Side-chain variants of a minibinder against an archaeal pentapeptide repeat-containing protein

The surface covered by the binder lay mostly on loops of the target, a pentapeptide repeat-containing protein from Archaea. These loops presented several arginines alongside tyrosine, leucine and methionine side chains, and an adjoining helical stretch completed the site. All structures and effects described here were predicted, and none rested on a binding measurement.

Target sequence: MLVSDEGATAGTEAESEDDSEGPKDWSFTSHVGADLRGIDLSGANLRRAVFDGADLEGADLSGADLRKASFKRANLMKAAFDDADMRGASFVKARMNLSNFQRCRLDGADLRGIRGRYAIWRDANWWEATMDDSLRNALGKKWPQK

Starting minibinder, 89 residues: QMEKDLKSSIKNLSEKDKKEFSKLYKEKLDELSKKLKGKSKKEKRELFFEFVKEIDAIALDFPPENGKYSGFFVVDEDEIDEIIESINN

Computed backbone of the complex, before any changes:
């Protein structure tokens, strides 16, 4: 069995999947305000899913396909997003302190108003995202581009 | 390091709120410093996480005057333990 989804994403299905016991497929689903603390959504297909206001503290979203998903005002403290595809996703006013964005894709993501104290951004393309000036300045000091 | 985090956290607050937030921040930092003594690396990280959570909750009571949140402290993954050790006396 080969699990090499060497592309940037590892998204698969969350409903009944036919390929394997691969990651969940929650694409296009709504979980507004849900209590999802500590949930394992690693590698999941979360395209266009809505988690606005959800509590995802400590959730594992590593390697997930989060394209155009929404996490507005969600609690994502200590959440893992390493290797996730977050292109076009919204995190407006999310709480993301201590979250891990290592190696994630952020093209077109909206990070305005986030609270990201002690978040980790190594190897993420944060310069492609929309964000508050104070966050952009802090990131530019830590990881000057080119 | 913690002084930088505090300074960025209060940057856009009123002068009154700067004083009150700084007082609460330092109280929580002192509490953390005492709790860290004798703890394993894993325990120290969990205590630090709880400190960050407490500070963030406190910060919700101190809205910035210009609406612009400023409490970012950007780190690399391997710096977390160094930051925690810098808190001890």
């Amino acid at each position: 069995m080969l699990v090499s989804d060497e592309g940037a994403t590892a998204g698969t299905e969350a409903e009944s999947e036919d390929d394997s016991e691969g990651p969940k497929d929650w694409s296009f689903t709504s979980h507004v305000g849900a209590d999802l603390r500590g949930i394992d959504l690693s590698g999941a297909n979360l395209r266009r899913a809505v988690f606005d206001g959800a509590d995802l503290e400590g959730a594992d979203l590593s390697g997930a396909d989060l394209r155009k998903a929404s996490f507005k005002r969600a609690n994502l403290m200590k959440a893992a997003f390493d290797d996730a595809d977050m292109r076009g996703a919204s995190f407006v006013k999310a709480r993301m302190n201590l979250s891990n964005f290592q190696r994630c894709r952020l093209d077109g993501a909206d990070l305005r108003g986030i609270r990201g104290r002690y978040a980790i951004w190594r190897d993420a393309n944060w310069w492609e995202a929309t964000m508050d000036d104070s966050l952009r300045n802090a990131l530019g000091k830590k990881w000057p581009q080119k | 390091q913690m002084e930088k985090d505090l300074k960025s956290s209060i940057k856009n607050l009123s002068e009154k709120d700067k004083k009150e937030f700084s007082k609460l921040y330092k109280e929580k930092l002192d509490e953390l410093s005492k709790k860290l003594k004798g703890k394993s690396k894993k325990e120290k990280r969990e205590l630090f996480f709880e400190f960050v959570k407490e500070i963030d909750a406190i910060a919700l009571d101190f809205p910035p005057e210009n609406g612009k949140y400023s409490g970012f402290f950007v780190v690399d993954e391997d710096e977390i333990d160094e930051i925690i050790e810098s808190i001890n006396n």

In the starting model, helix 1 of the binder met target R117 and Y118, while helix 3 lay across target M77, K78, N97, L98 and R115. The following loop paired with the backbone of target Y118 and reached the helical stretch, and helix 4 touched target I120 and K142. Each trial mutated the best binder so far, termed the incumbent.

1. Y25->V and L60->Y altered residues of helices 2 and 3 that only grazed target Y118 and R115, respectively. Due to these mutations, the predicted interaction was undermined, and the starting design was kept. V25 had no steady target contact, Y60 still only brushed R115, and binder D5 lost its salt bridge to target R117. The cost may therefore have been indirect.

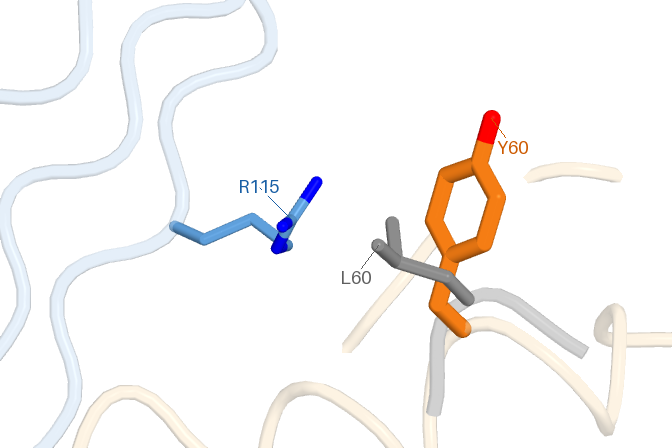
L60->Y beside target R115, with the old side chain in gray, the new one in orange and target residues in blue. Throughout, dashed lines are the polar contacts of just the one model drawn; the text counts only contacts that most of the models share.

2. A57->D changed a helix 3 residue without steady target contact, and F73->M a loop residue that lay against target Y118 and hydrogen-bonded to it backbone to backbone. The prediction flagged a possible affinity gain, and this variant became the incumbent. D57 formed a salt bridge with target R95, which binder K53 and D56 now also engaged, while M73 kept both interactions with Y118. Charge pairing with R95 was a plausible cause, although neither mutation was tested alone.

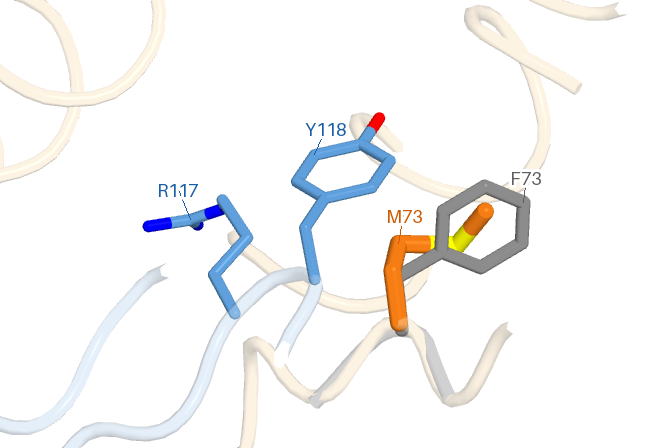
F73->M with target R117 and Y118.

3. V52->Q and D57->Y, both in helix 3, replaced a valine resting on target L98 and Y118 and the aspartate paired with target R95. The modelled interface was likely worse than that of the incumbent. Q52 kept its packing and hydrogen-bonded to target R117, but Y57 scarcely reached R95, and binder K53 and D56 also lost contacts with it. Loosening this cluster probably outweighed the new bond.

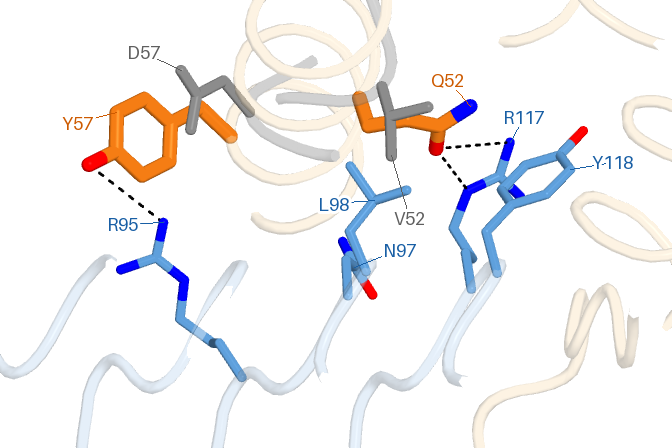
V52->Q and D57->Y with target R95, L98, R117 and Y118.

4. I10->T affected a helix 1 residue lacking steady target contact, and F72->Y a loop residue lying on target G116, S134 and L135. Once both were introduced, predicted binding was neither tighter nor weaker, and the incumbent stayed. T10 remained disengaged, while Y72 hydrogen-bonded to target D132 and the backbone of target I114. Those bonds may only have repaid the cost of removing water from the hydroxyl.

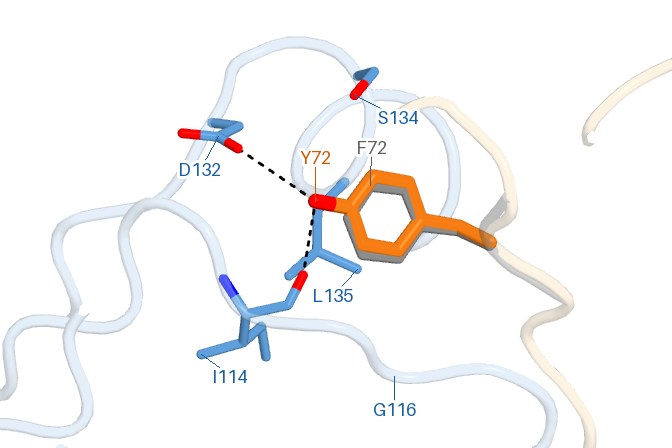
F72->Y among target I114, G116, D132, S134 and L135.

5. D5->E lengthened a helix 1 acid that bridged to target R117 and hydrogen-bonded to Y118; Y69->W enlarged a loop residue that touched target R115 and made a backbone hydrogen bond with S134. As for binding, this variant was expected to behave much like the incumbent, which was retained. E5 reproduced the aspartate's interactions, presumably because the carboxylate survived. W69 kept the S134 bond but left R115, and binder G71 gained a backbone bond to target R117.

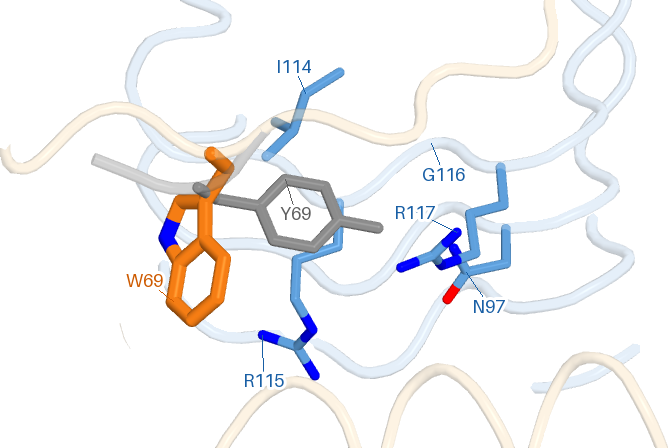
Y69->W near target I114, R115, G116 and R117.

6. F72->D removed the ring lying on target G116, S134 and L135, and V74->I enlarged a loop valine nestled among target A138, L139, K142 and W143. The computed interaction was essentially undisturbed, and neither mutation was adopted. D72 hydrogen-bonded to S134 and the L135 backbone, while I74 exchanged W143 for target W121. Polar bonds may have compensated for the missing ring.

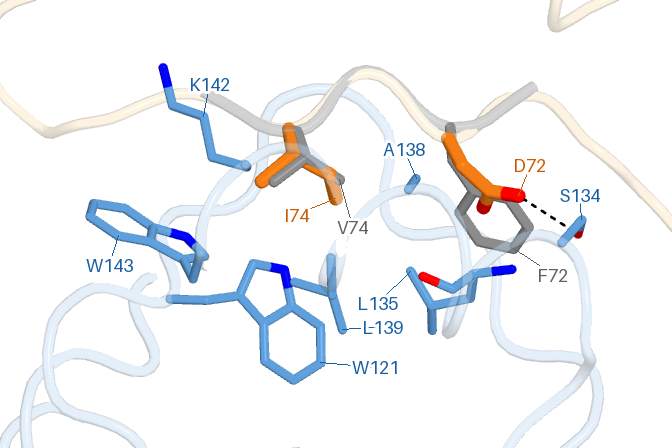
V74->I and F72->D with target W121, S134, L135, A138, L139, K142 and W143.

7. F48->V shortened a helix 3 residue that met target Y118, and D76->L replaced a loop aspartate salt-bridged to target R122. The prediction flagged a possible large loss of affinity. The variant could not be placed reliably on the target, so its contacts were unknown. Removing aromatic packing and a charge pair together was a possible explanation.

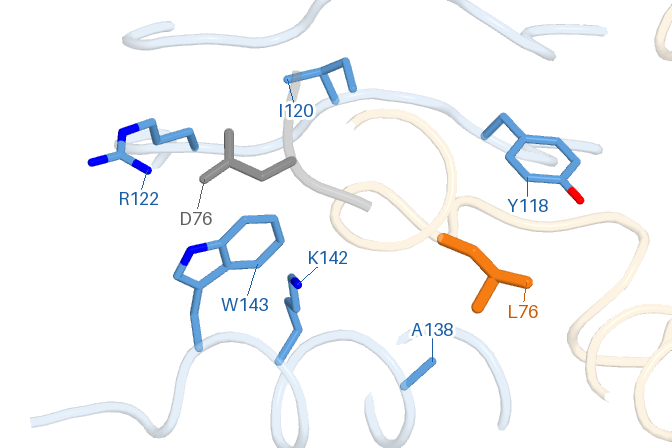
D76->L laid onto the earlier design's pose, near target I120, R122 and W143.

8. D5->M replaced the acid bonded to target R117 and Y118, and D56->E extended a helix 3 aspartate that bridged target R95, R115 and R117 and hydrogen-bonded to N97. The predicted interface was likely poorer than the incumbent's. M5 offered only packing, and E56 kept the R115 and R117 bridges but lost R95 and the N97 hydrogen bond. Either the missing charge or the displaced carboxylate could have been responsible.

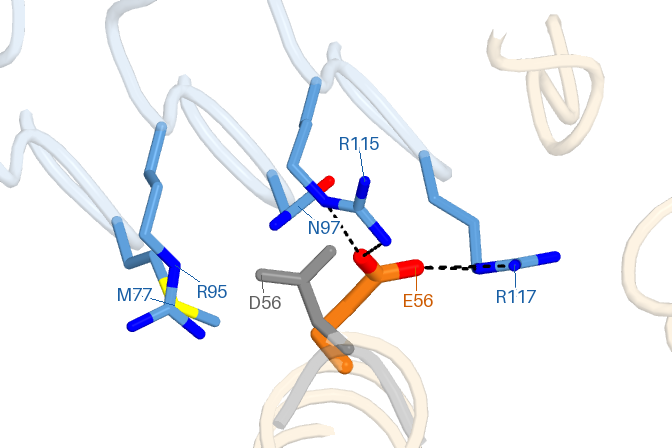
D56->E with target M77, R95, N97, R115 and R117.

9. F72->L exchanged the ring on target G116, S134 and L135 for a branched chain, and D76->N neutralized the partner of target R122. With both introduced, the design became a weaker binder in the prediction. L72 touched only L135, and N76 lay against R122 without a salt bridge. The lost charge was a likely contributor, although leucine also lacked the hydrogen bonds that tyrosine and aspartate had made at position 72.

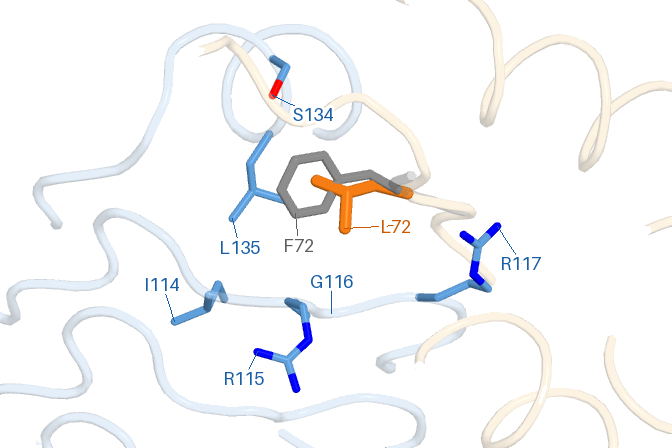
F72->L beside target G116, S134 and L135.

10. V74->I revisited the valine among target A138, L139, K142 and W143, now with E77->N in helix 4, where glutamate touched target I120 and hydrogen-bonded to Q102. For this pair, predicted binding roughly matched that of the incumbent, which remained in place. I74 added target W121 to its neighbours, and N77 kept Q102 but left I120. This hydrophobic patch apparently had room for another methyl group, without evident benefit.

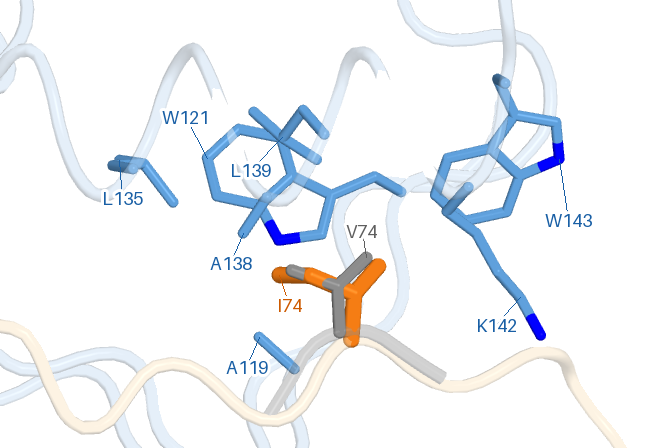
V74->I among target W121, A138, L139, K142 and W143.

11. S9->L replaced a helix 1 serine hydrogen-bonded to target R117, and A59->S a helix 3 alanine with no steady target contact. Owing to these mutations, the predicted interaction was reinforced, and both were carried forward. L9 packed against R117, which also gained packing from binder I55 and a backbone hydrogen bond from binder V52, while S59 hydrogen-bonded to target R115. Arginine has a hydrocarbon stem as well as a polar tip, so both kinds of contact could have helped.

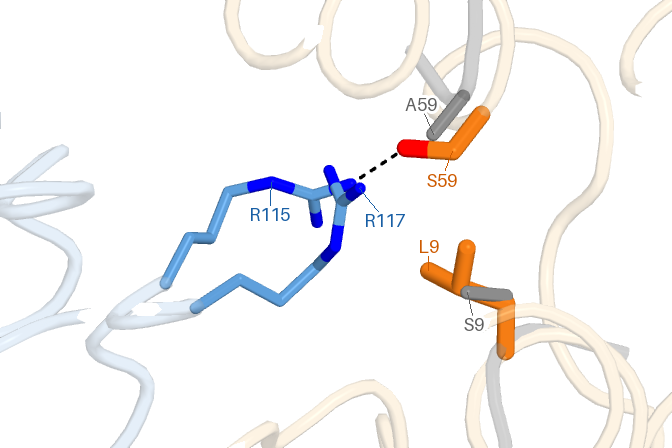
S9->L and A59->S with target R115 and R117.

12. V52->W enlarged the valine that lay on target L98 and Y118 and made a backbone bond to R117; G71->Q added a side chain where the loop skimmed R117. The model flagged a possible steep fall in affinity. W52 packed against those same residues and Q71 gained a backbone bond to R117, but the bond from position 52 vanished, as did the arginine contacts of binder I55, S59 and L60. The bulky indole may have displaced helix 3.

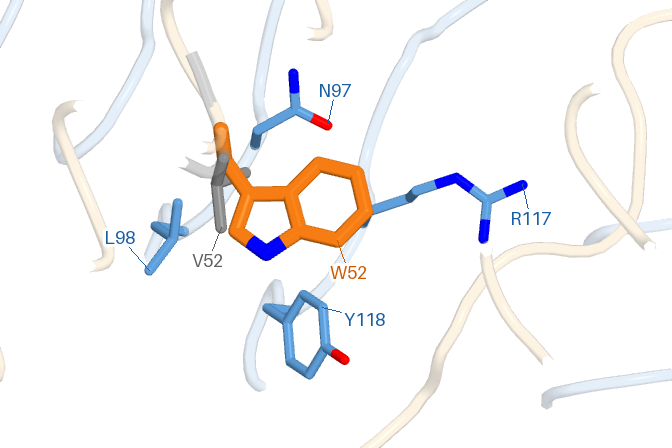
V52->W with target N97, L98, R117 and Y118.

13. V52->R placed a charge at the same site beside target L98, R117 and Y118, and I80->A trimmed a helix 4 residue that lightly brushed target Y118 and I120. The computed interface was likely far worse than the incumbent's. No dependable binding geometry emerged. A long cation would plausibly fit poorly so close to R117, although I80 might also have supported the binder's own fold.

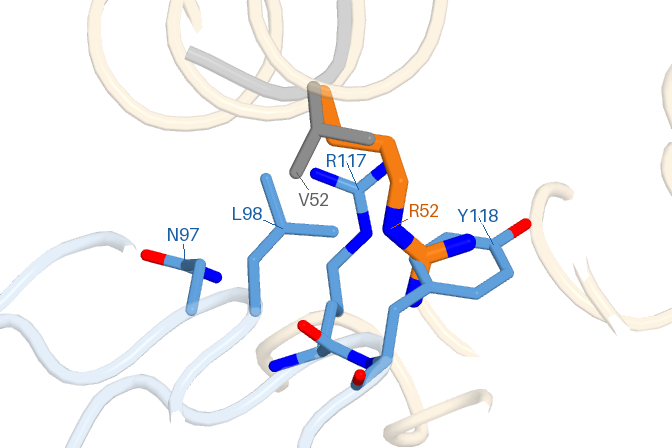
V52->R laid onto the earlier design's pose, with target N97, L98, R117 and Y118.

14. D56->Y replaced the aspartate bridging target R95 and R115, and E79->D shortened the helix 4 partner of target K142. Once these were introduced, the design was predicted to be a much weaker binder. D79 kept its salt bridge, whereas Y56 merely lay against the arginines, and binder V52 and L60 lost contacts with target R117 and R115, respectively. This pointed to position 56 as the likelier cause.

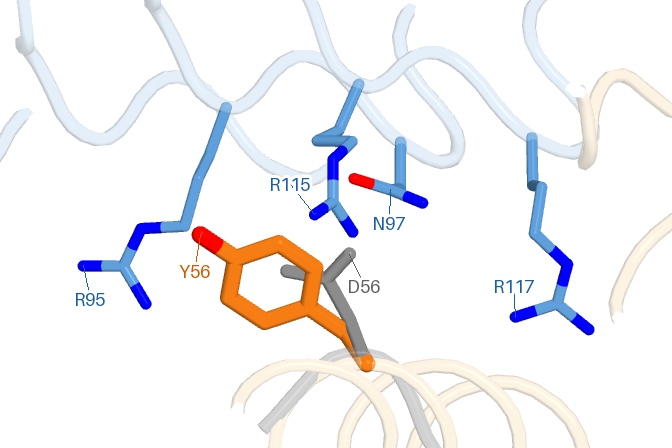
D56->Y with target R95, N97, R115 and R117.

15. K53->N altered a helix 3 lysine that paired with target E57 and touched M77, while D56->Q neutralized the partner of target R95 and R115. Regarding affinity, this variant was expected to hold the target far more loosely. N53 kept M77 and hydrogen-bonded to R95, and Q56 rested on R115, but neither formed a salt bridge. Neutral amides apparently could not stand in for the charges, though their separate effects were unresolved.

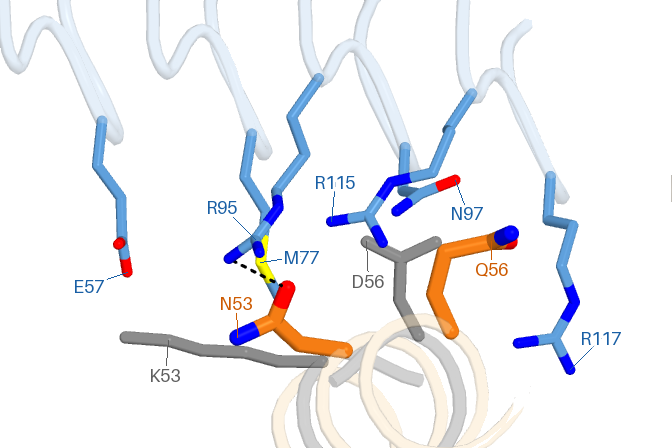
D56->Q and K53->N with target E57, M77, R95 and R115.

16. Y69->F removed the hydroxyl from the residue contacting target R115 and S134, and E77->F replaced the glutamate against target I120. As a result, the modelled interaction was weakened. Both new residues preserved these contacts, although binder D76 no longer packed against target R122. The contacts offered no clear explanation.

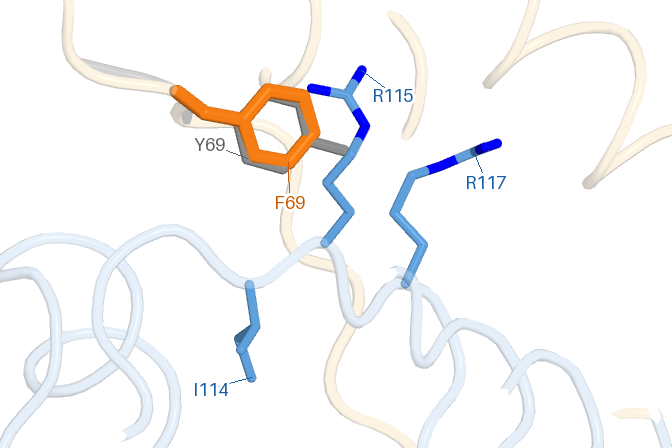
Y69->F near target I114, R115 and R117.

17. D56->T changed the acid paired with target R95 and R115, and G71->Y the glycine that skimmed target R117. A possible large drop in affinity was flagged by the prediction. T56 only grazed the arginines, Y71 hardly reached target S134, and binder V52 and I55 lost their hold on R117. The result fitted a need for aspartate at position 56, although replacing glycine could also have strained the loop.

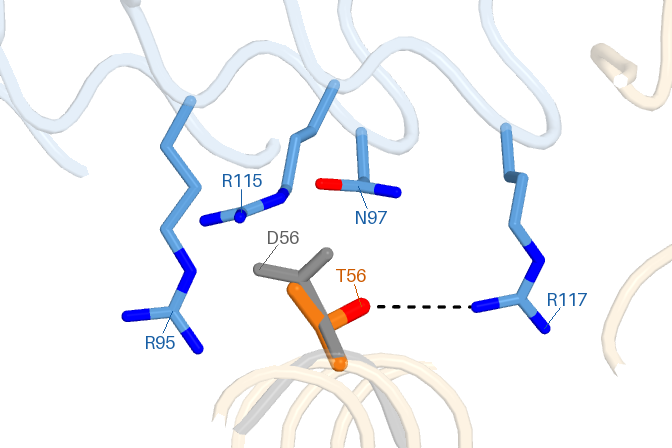
D56->T with target R95, N97, R115 and R117.

18. D5->H replaced the acid bonded to target R117 and Y118, and F48->W enlarged the ring against Y118. The predicted interface was likely inferior to that of the incumbent. Both new residues still engaged Y118, but H5 made no salt bridge, and binder V52 and I55 lost their R117 contacts. Poorer enclosure of that arginine may have been the cause, even though binder D56 now bridged to it.

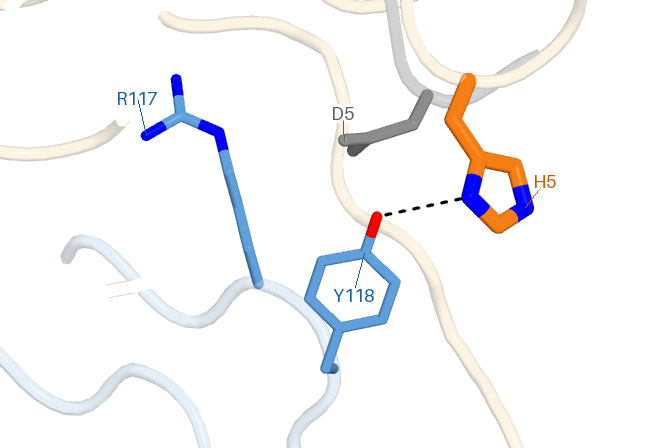
D5->H beside target R117 and Y118.

19. I55->A and L60->F changed helix 3 residues that leaned on target R117 and R115, respectively. With both in place, predicted binding was neither appreciably tighter nor weaker, and the incumbent stood. A55 scarcely reached R117, while F60 kept contact with R115 and binder D56 lost its packing there. These side chains seemed to play a secondary part, unless opposing effects cancelled.

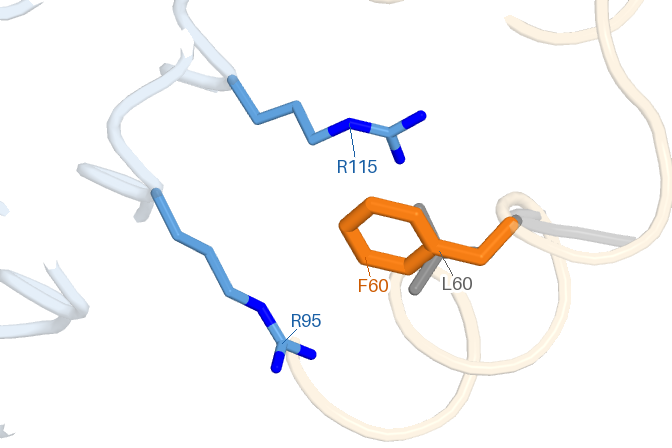
L60->F with target R95 and R115.

The best design overall was that of trial 11, which carried S9->L, A57->D, A59->S and F73->M. Its predicted binding ranked far above that of the start, and its interface was modelled with confidence.

Final sequence: QMEKDLKSLIKNLSEKDKKEFSKLYKEKLDELSKKLKGKSKKEKRELFFEFVKEIDDISLDFPPENGKYSGFMVVDEDEIDEIIESINN

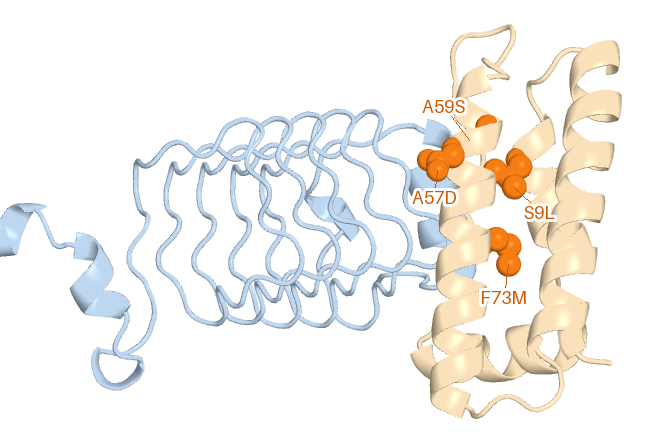
The final complex, with the target in pale blue, the binder in pale orange and the side chains that differ from the start as orange spheres.

Taken together, the predictions favored a binder that met the target's arginines with well-placed acids. These were aspartate at binder position 56 for target R95 and R115, aspartate at 57 for R95, aspartate or glutamate at 5 for R117, and aspartate at 76 for R122. Leucine at binder position 9 and serine at 59, favored as a pair, added packing on target R117 and a hydrogen bond to R115. Elsewhere, binder K53 and E79 complemented target E57 and K142.

The preferred nonpolar contacts came from a compact valine at binder position 52 on target L98 and Y118, from binder F48, M73 and V75 around Y118, and from valine or isoleucine at 74 against the target's helical stretch. Binder position 72 accepted phenylalanine, or a tyrosine or aspartate that made hydrogen bonds.

The predictions disfavored variants that replaced binder D56, even with glutamate, removed the charge at 5, 57 or 76, put a bulky or polar residue at 52, or gave G71 a side chain. Because mutations were always made in pairs, these preferences for individual positions remained inferences.